# Reading a minibinder interface on a putative pre-16S rRNA nuclease

The starting design is a helical, 77-residue minibinder that sits across a loop and a neighbouring helix of its target, a putative pre-16S rRNA nuclease from Pseudomonadota.

Target sequence: MTAASCSITEPVTDNSRTDGGIAPQAPLPPAFSTPLLALDIGTIRIGVAVCDRLGISCRGVTCLMRRDTGWPKQLGKLVSEYGAKGIVAGLPKNMDGTEGVQAADARSAVKELGRHLKLPVVFQDERLSSWTAKERLYGQGLSEKKVKERLDQTAAAVILEDFLSAHPGIAGKYR

Starting design: GQVERAIRIFQEVLDNLESGQNPHPAFRRFSAIVRGLPLAEQREVNRRTRRLARERGQPEVYEVHYENVFRPLGIPR

Modelled complex:
């Protein structure tokens, strides 16, 4: 009899609610902590950001191209370079909170990534991340061209900032 | 002045870390203030944040600020 490598079972079912409630969010994966990478997943480009071990700085790193079949491997190299312990992927919901085509595409990209990386991935609502990233970049006085060049990785940084704000204990102690 | 304000915000980053609060909003305010300072004041803030972090036993907090704020401005440690 094999020890159950079965794994984490689903939470006890009381999630048949259809009365306008939402299903409970799954808890964070074990050992999900900083440093983290964050992804702003578009249909053409993926913005990448990173935070430090202490959760102080979130910064854009690069942009990966979805059509480059090597993009999951490129992300794996970034995971190794930064020692990332998890990935926060933006989930681009509609403004009313529903999931549409963009959210489905993001989920598909994360599924593809899971075939190449065994690092845990958590979704973060990112409905306002591109707006916030634009405001930030224009506030720096950058030209429209420079804003466009940096938007995806800056949106990824905003996603990561929002995630850290929602999980203040995730950075752990800095000792 | 703005140098003293930057130092107080750096202390807020340290305090947030010790209390389990999110340090990133304070870090952003620190960064914005420092980027707007004249070079001589940027160098002074760099020296004072390095010293303060060391005195509080948190040199790695300074290193994050150095790599993300002072090094891009061309200021040595």
């Amino acid at each position: 009899m094999t020890a159950a490598s079965c794994s984490i079972t689903e939470p006890v079912t009381d999630n048949s609610r259809t009365d306008g409630g939402i299903a409970p969010q799954a808890p964070l994966p074990p050992a999900f902590s900083t440093p983290l990478l964050a992804l702003d997943i578009g249909t053409i480009r993926i913005g990448v950001a990173v935070c430090d071990r202490l959760g102080i700085s979130c910064r854009g790193v690069t942009c990966l191209m979805r059509r480059d079949t090597g993009w999951p491997k490129q992300l794996g190299k970034l995971v190794s370079e930064y020692g990332a312990k998890g990935i926060v992927a933006g989930l681009p919901k509609n403004m009313d909170g529903t999931e549409g085509v963009q959210a489905a595409d993001a989920r598909s990209a994360v599924k593809e990534l899971g075939r190449h990386l065994k690092l845990p991935v958590v979704f973060q609502d990112e409905r306002l991340s591109s707006w916030t990233a634009k405001e930030r970049l224009y506030g720096q006085g950058l030209s429209e061209k420079k804003v466009k060049e940096r938007l995806d990785q800056t949106a990824a940084a905003v996603i990561l900032e929002d995630f850290l704000s929602a999980h203040p204990g995730i950075a752990g102690k800095y000792r | 002045g703005q140098v003293e304000r930057a130092i107080r915000i750096f202390q807020e980053v340290l305090d947030n870390l010790e209390s389990g609060q999110n340090p990133h909003p304070a870090f952003r305010r620190f960064s914005a203030i420092v980027r707007g300072l004249p070079l001589a004041e940027q160098r002074e803030v760099n020296r004072r944040t390095r010293r303060l972090a060391r005195e509080r036993g948190q040199p790695e907090v300074y290193e994050v600020h150095y790599e993300n704020v002072f090094r891009p401005l061309g200021i040595p440690r």

Binder residues V13, L17, P23, F27, V61 and V64 form a hydrophobic cup around target I56. Nearby, binder N22, H24 and N68 make hydrogen bonds, and E60 forms a salt bridge with target R53. All structures and binding effects described here are computed predictions rather than measurements. Each design is built from the current lead and compared with it.

## L17F, R28I and N68Q

How does the binder take L17F, R28I and N68Q together? The design is inferior by the score, so the start stays. Binder position 17 trades target I56 and Y174 for L54 and R175, I28 only grazes target E161, and Q68 loses the hydrogen bond to target S57. Any of these could contribute.

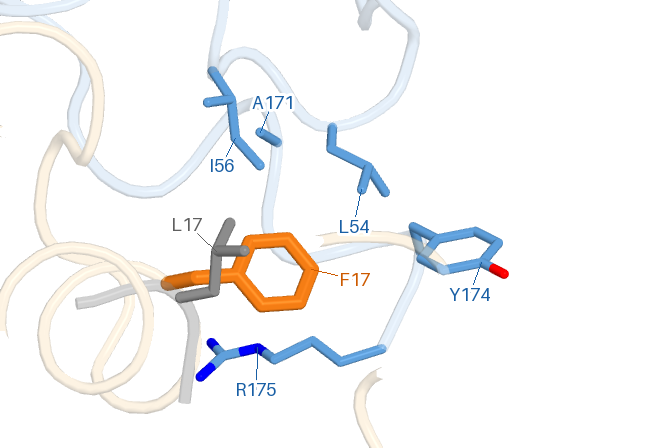
L17F near target L54, I56, Y174 and R175, with the old side chain gray, the new one orange and target residues blue. In every panel, a dashed line is a polar contact in that particular model; a bond that most other predictions lack is treated as absent in the text.

## E18V, H24Y and N68L

What follows from E18V, H24Y and N68L? They are predicted to weaken binding greatly, and no reliable pose emerges. Binder E18 is peripheral in the current lead, but H24 hydrogen-bonds to target I56 and E161, and N68 to S57. Disturbing those bonds is a plausible cause.

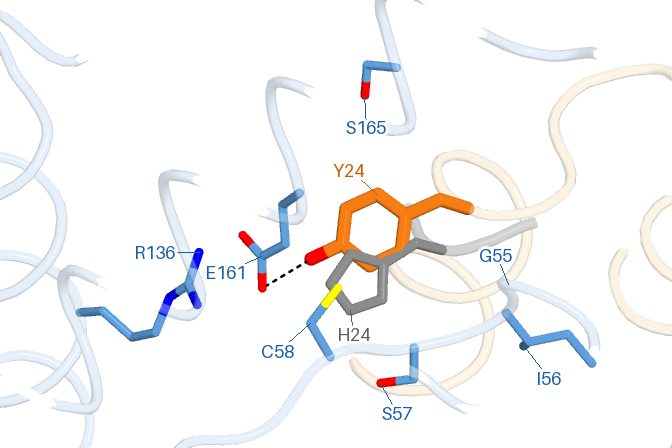
H24Y beside target I56, S57 and E161.

## V13I, E60F and N68T

Where do V13I, E60F and N68T place the design? By the score, it is far inferior. Binder I13 loses steady contact with target I56. F60 and T68 still touch target R53 and S57, respectively, but without the salt bridge and hydrogen bond. Their separate costs are unknown.

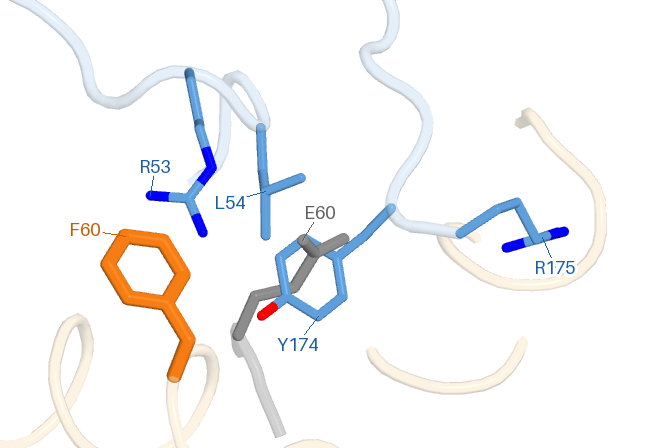
E60F beside target R53 and L54.

## H24F

What does H24F do alone? It is predicted to weaken binding sharply. Phenylalanine lies against much the same surface, but cannot make histidine's hydrogen bonds to target E161 and the I56 backbone. This site seems to need polar atoms as well as a ring.

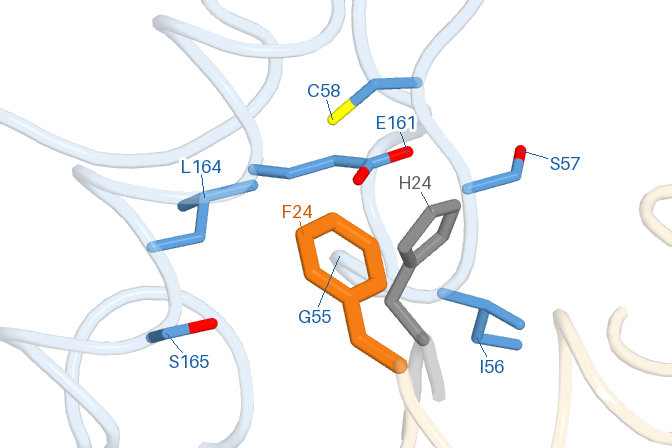
H24F among target I56, S57, E161 and L164.

## F27Y and Q58M

How do F27Y and Q58M fare? The design is superior by the score and becomes the current lead. Binder Y27 still rests on target I56 and S57, while M58 lacks glutamine's steady contact with target Y174. Binder H24 shifts its backbone partner from target I56 to G55. These contacts do not clearly explain the gain.

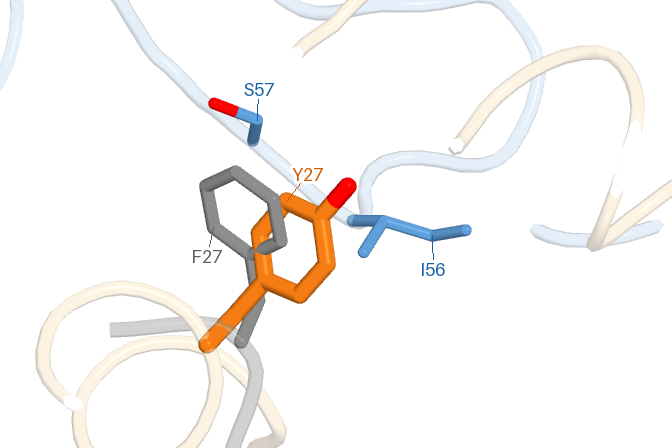
F27Y next to target I56 and S57.

## H24V, R28H and V61Y

What happens with H24V, R28H and V61Y? Predicted binding weakens greatly, and the binder cannot be placed with confidence. V24 cannot keep the hydrogen bond to target G55, H28 is a poor substitute in the salt bridge to target E161, and Y61 may crowd target L54 and I56.

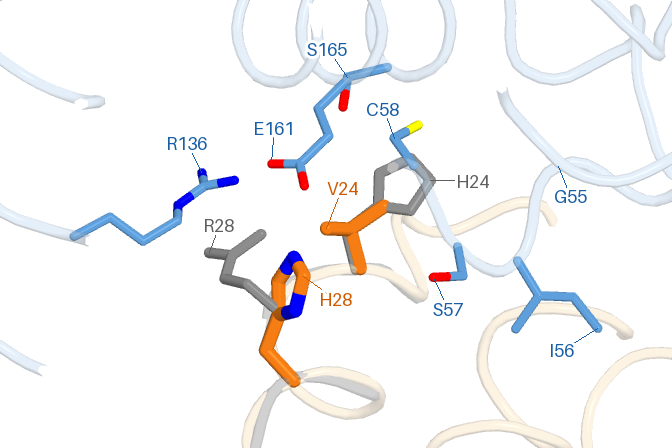
H24V and R28H, laid onto the earlier design's pose, near target G55, R136 and E161.

## R28V and N68R

What if arginine changes places through R28V and N68R? The result is far inferior by the score, with no dependable pose. Valine cannot pair with target E161 as binder R28 does, and a long arginine may fit badly where N68 hydrogen-bonds to target D52.

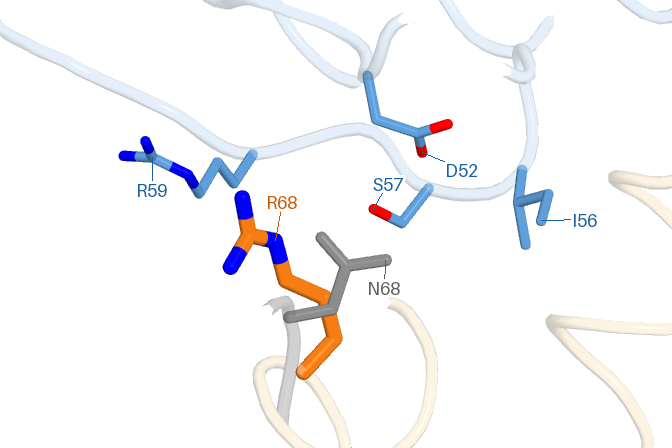
N68R near target D52, S57 and R59.

## N22P

How does a binder loop respond to N22P? This replacement is predicted to strengthen binding and joins the current lead. Proline gives up a hydrogen bond to target S165 and nestles against S165 and P168. Binder H24 now hydrogen-bonds to target S165 and the E161 backbone instead of G55. Proline's rigidity may help position that histidine.

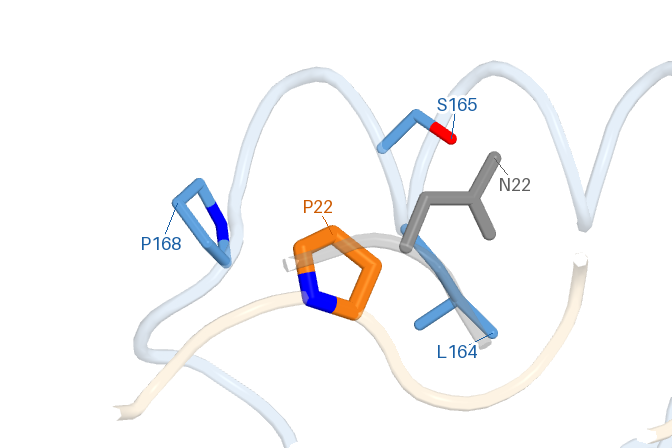
N22P beside target L164, S165 and P168.

## L17M and M58L

What comes of the exchange L17M and M58L? The design is far inferior by the score. Binder M17 leaves target I56 for L54 and R175, while L58 only brushes target Y174, which M58 packs against in the current lead. Binder H24 also loses target E161 and L164, suggesting that the disturbance spreads.

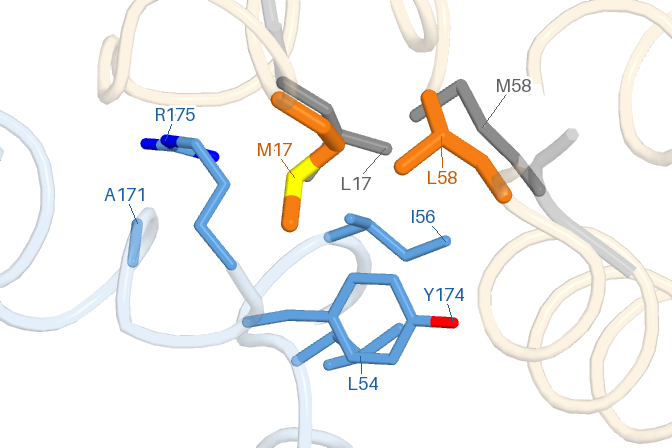
L17M and M58L near target L54, I56, Y174 and R175.

## G20N

Does G20N, at the interface edge, matter? It is predicted to weaken binding considerably. Both residues merely skim target P168, but binder P23 loses target I56 and H24 loses E161. Glycine may allow a loop shape that holds these neighbours in place.

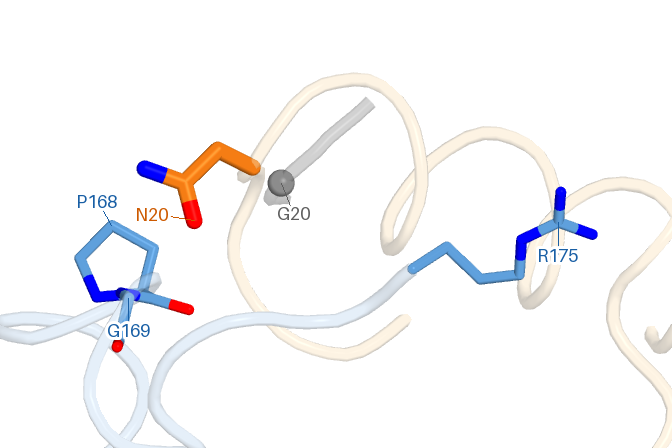
G20N near target P168 and G169.

## R28F

What is the effect of R28F? By the score, the design is much inferior. Phenylalanine keeps the contact with target R136 and removes a close pairing of positive charges, so the contacts leave this loss unexplained.

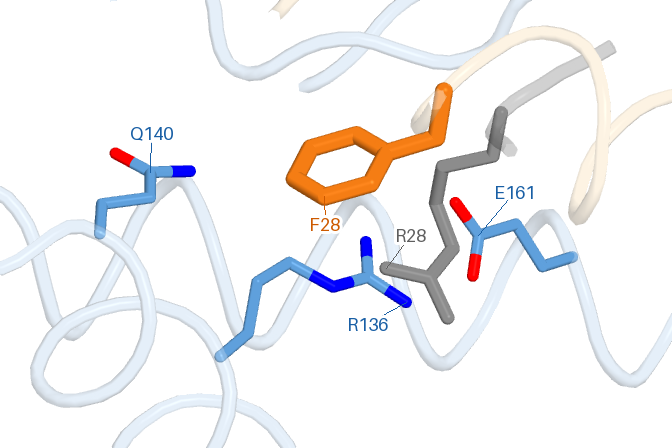
R28F beside target R136, Q140 and E161.

## Q2L, L17V and Y27F

How do Q2L, L17V and Y27F compare? Together they are superior by the score, and all enter the current lead. Binder V17 touches target Y174 as well as I56, and V13 regains I56, suggesting a snugger cup. F27 keeps the same partners, and L2 has no lasting target contact. No single replacement can take the credit.

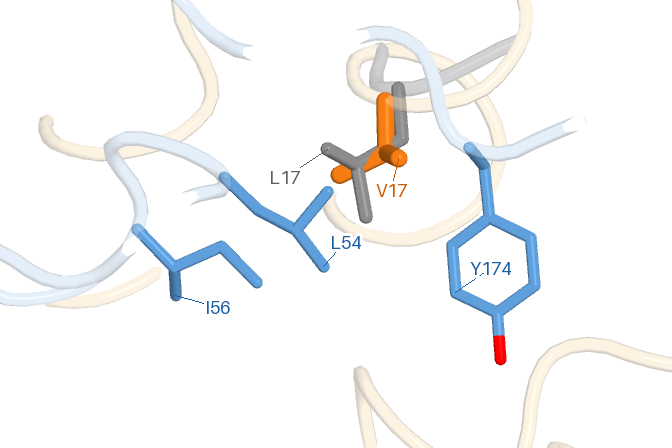
L17V among target L54, I56 and Y174.

## V13Y and H65F

What do the aromatic replacements V13Y and H65F bring? They are predicted to weaken binding greatly, leaving the pose uncertain. In the current lead, V13 sits against target I56 and H65 just reaches it, so bulkier residues may overfill the cup.

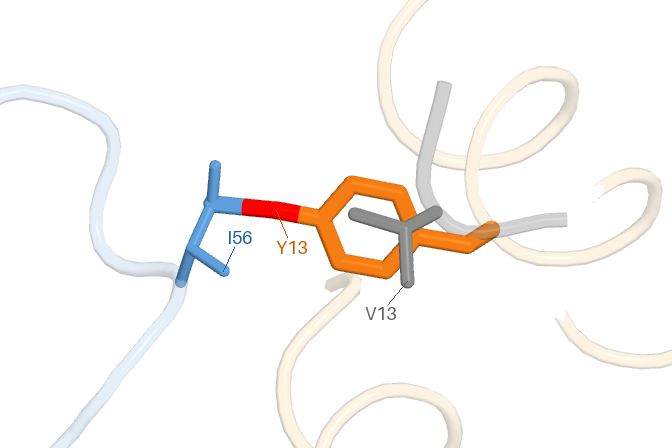
V13Y beside target I56.

## E60A

What does trimming a side chain with E60A do? The score is about level, and the current lead stays. Alanine loses the salt bridge to target R53 and contact with L54, but keeps the packing and backbone hydrogen bond with target Y174. The salt bridge therefore appears dispensable.

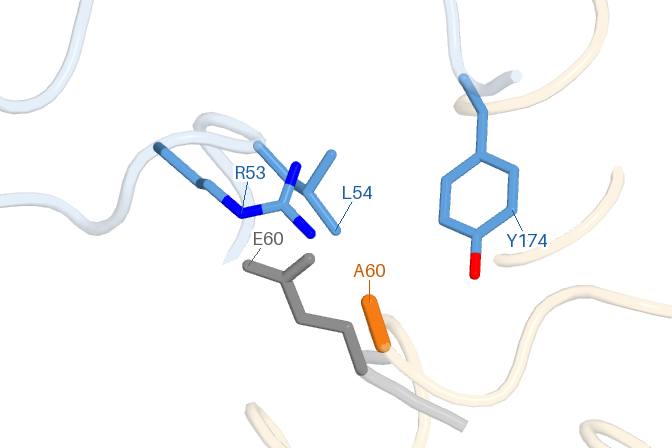
E60A near target R53, L54 and Y174.

## V17A, R28F and V64A

How about V17A, R28F and V64A? This design is far inferior by the score and has no trustworthy pose. Both binder valines touch target I56, so alanines probably leave gaps around it, although R28F is already costly alone in an earlier design.

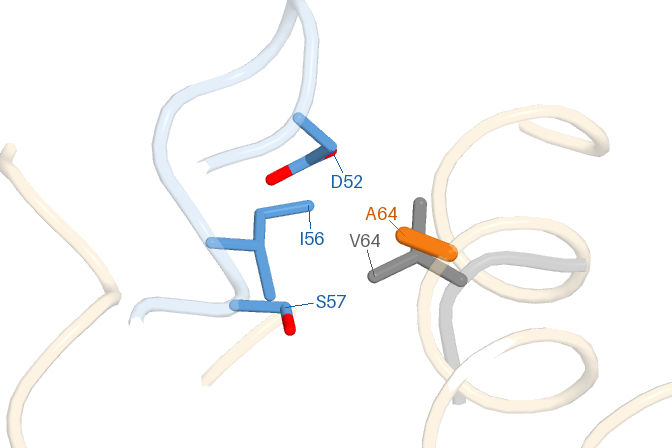
V64A near target D52, I56 and S57.

## P22V, H24K and R28E

Where do P22V, H24K and R28E take the binder? Predicted binding weakens sharply. Binder V22 adds a backbone hydrogen bond with target P168, but K24 loses histidine's hold on target E161, L164 and S165. Binder E28 also puts negative charge near target E161, which probably adds repulsion.

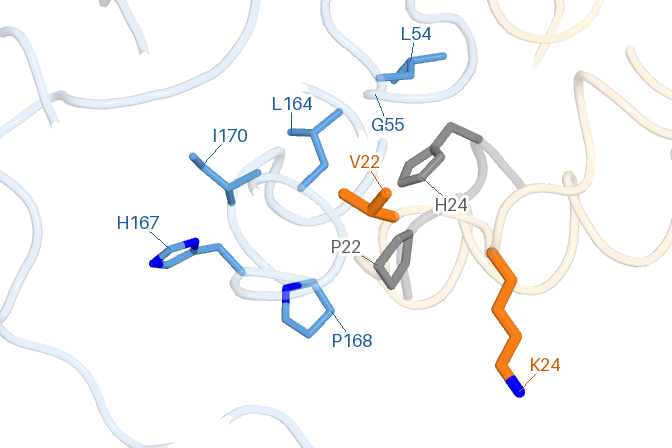
H24K and P22V near target L164 and P168, with the old binder laid onto the new pose.

## P23V and E60V

What results from P23V and E60V? The pair is much inferior by the score. Binder V23 loses target G55, V60 loses target R53 and L54, and V13 comes away from target I56. Since E60A tolerates the same losses at position 60, the missing proline or valine's branched shape seems a likelier cause.

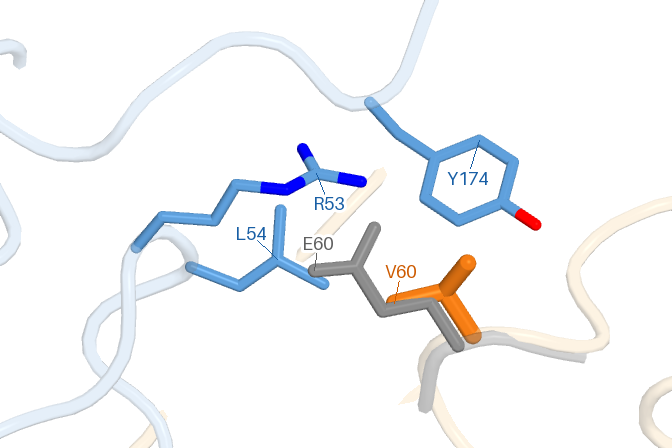
E60V beside target R53, L54 and Y174.

## The resulting design

The best design overall carries Q2L, L17V, N22P and Q58M, with F27 restored. It is far superior to the start by the score, and its interface is predicted with confidence.

Final design: GLVERAIRIFQEVLDNVESGQPPHPAFRRFSAIVRGLPLAEQREVNRRTRRLARERGMPEVYEVHYENVFRPLGIPR

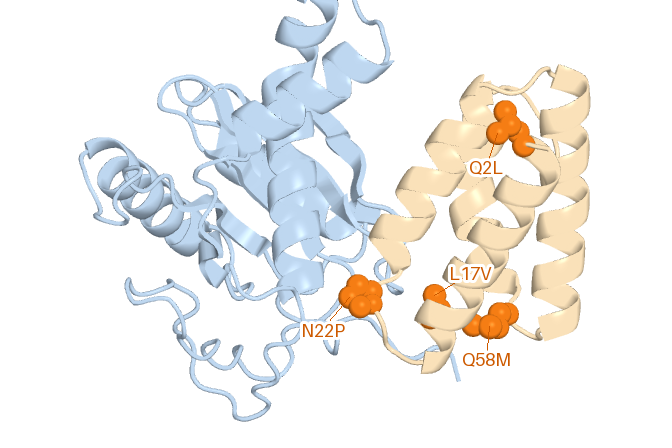
The whole final complex, with the target pale blue, the binder pale orange and side chains that differ from the start as orange spheres.

## What this target wants

The predictions favor a close hydrophobic fit around target I56, made by binder valines 13, 17, 61 and 64 with P23 and F27. Binder V17, M58, E60 and V61 also cover target Y174, and the charge at position 60 appears optional.

On the polar side, they favor binder H24 hydrogen-bonding to target E161 and S165, preceded by a loop containing G20 and P22. They also favor keeping binder R28 beside target R136, and N68 bonding to target S57 and R59, though N68 is changed only alongside other residues.

The clearest things to avoid are H24F, G20N and R28F, each predicted to be very costly alone. The combined replacements also argue against other substitutes for binder H24, and against overfilling or hollowing out the cup around target I56.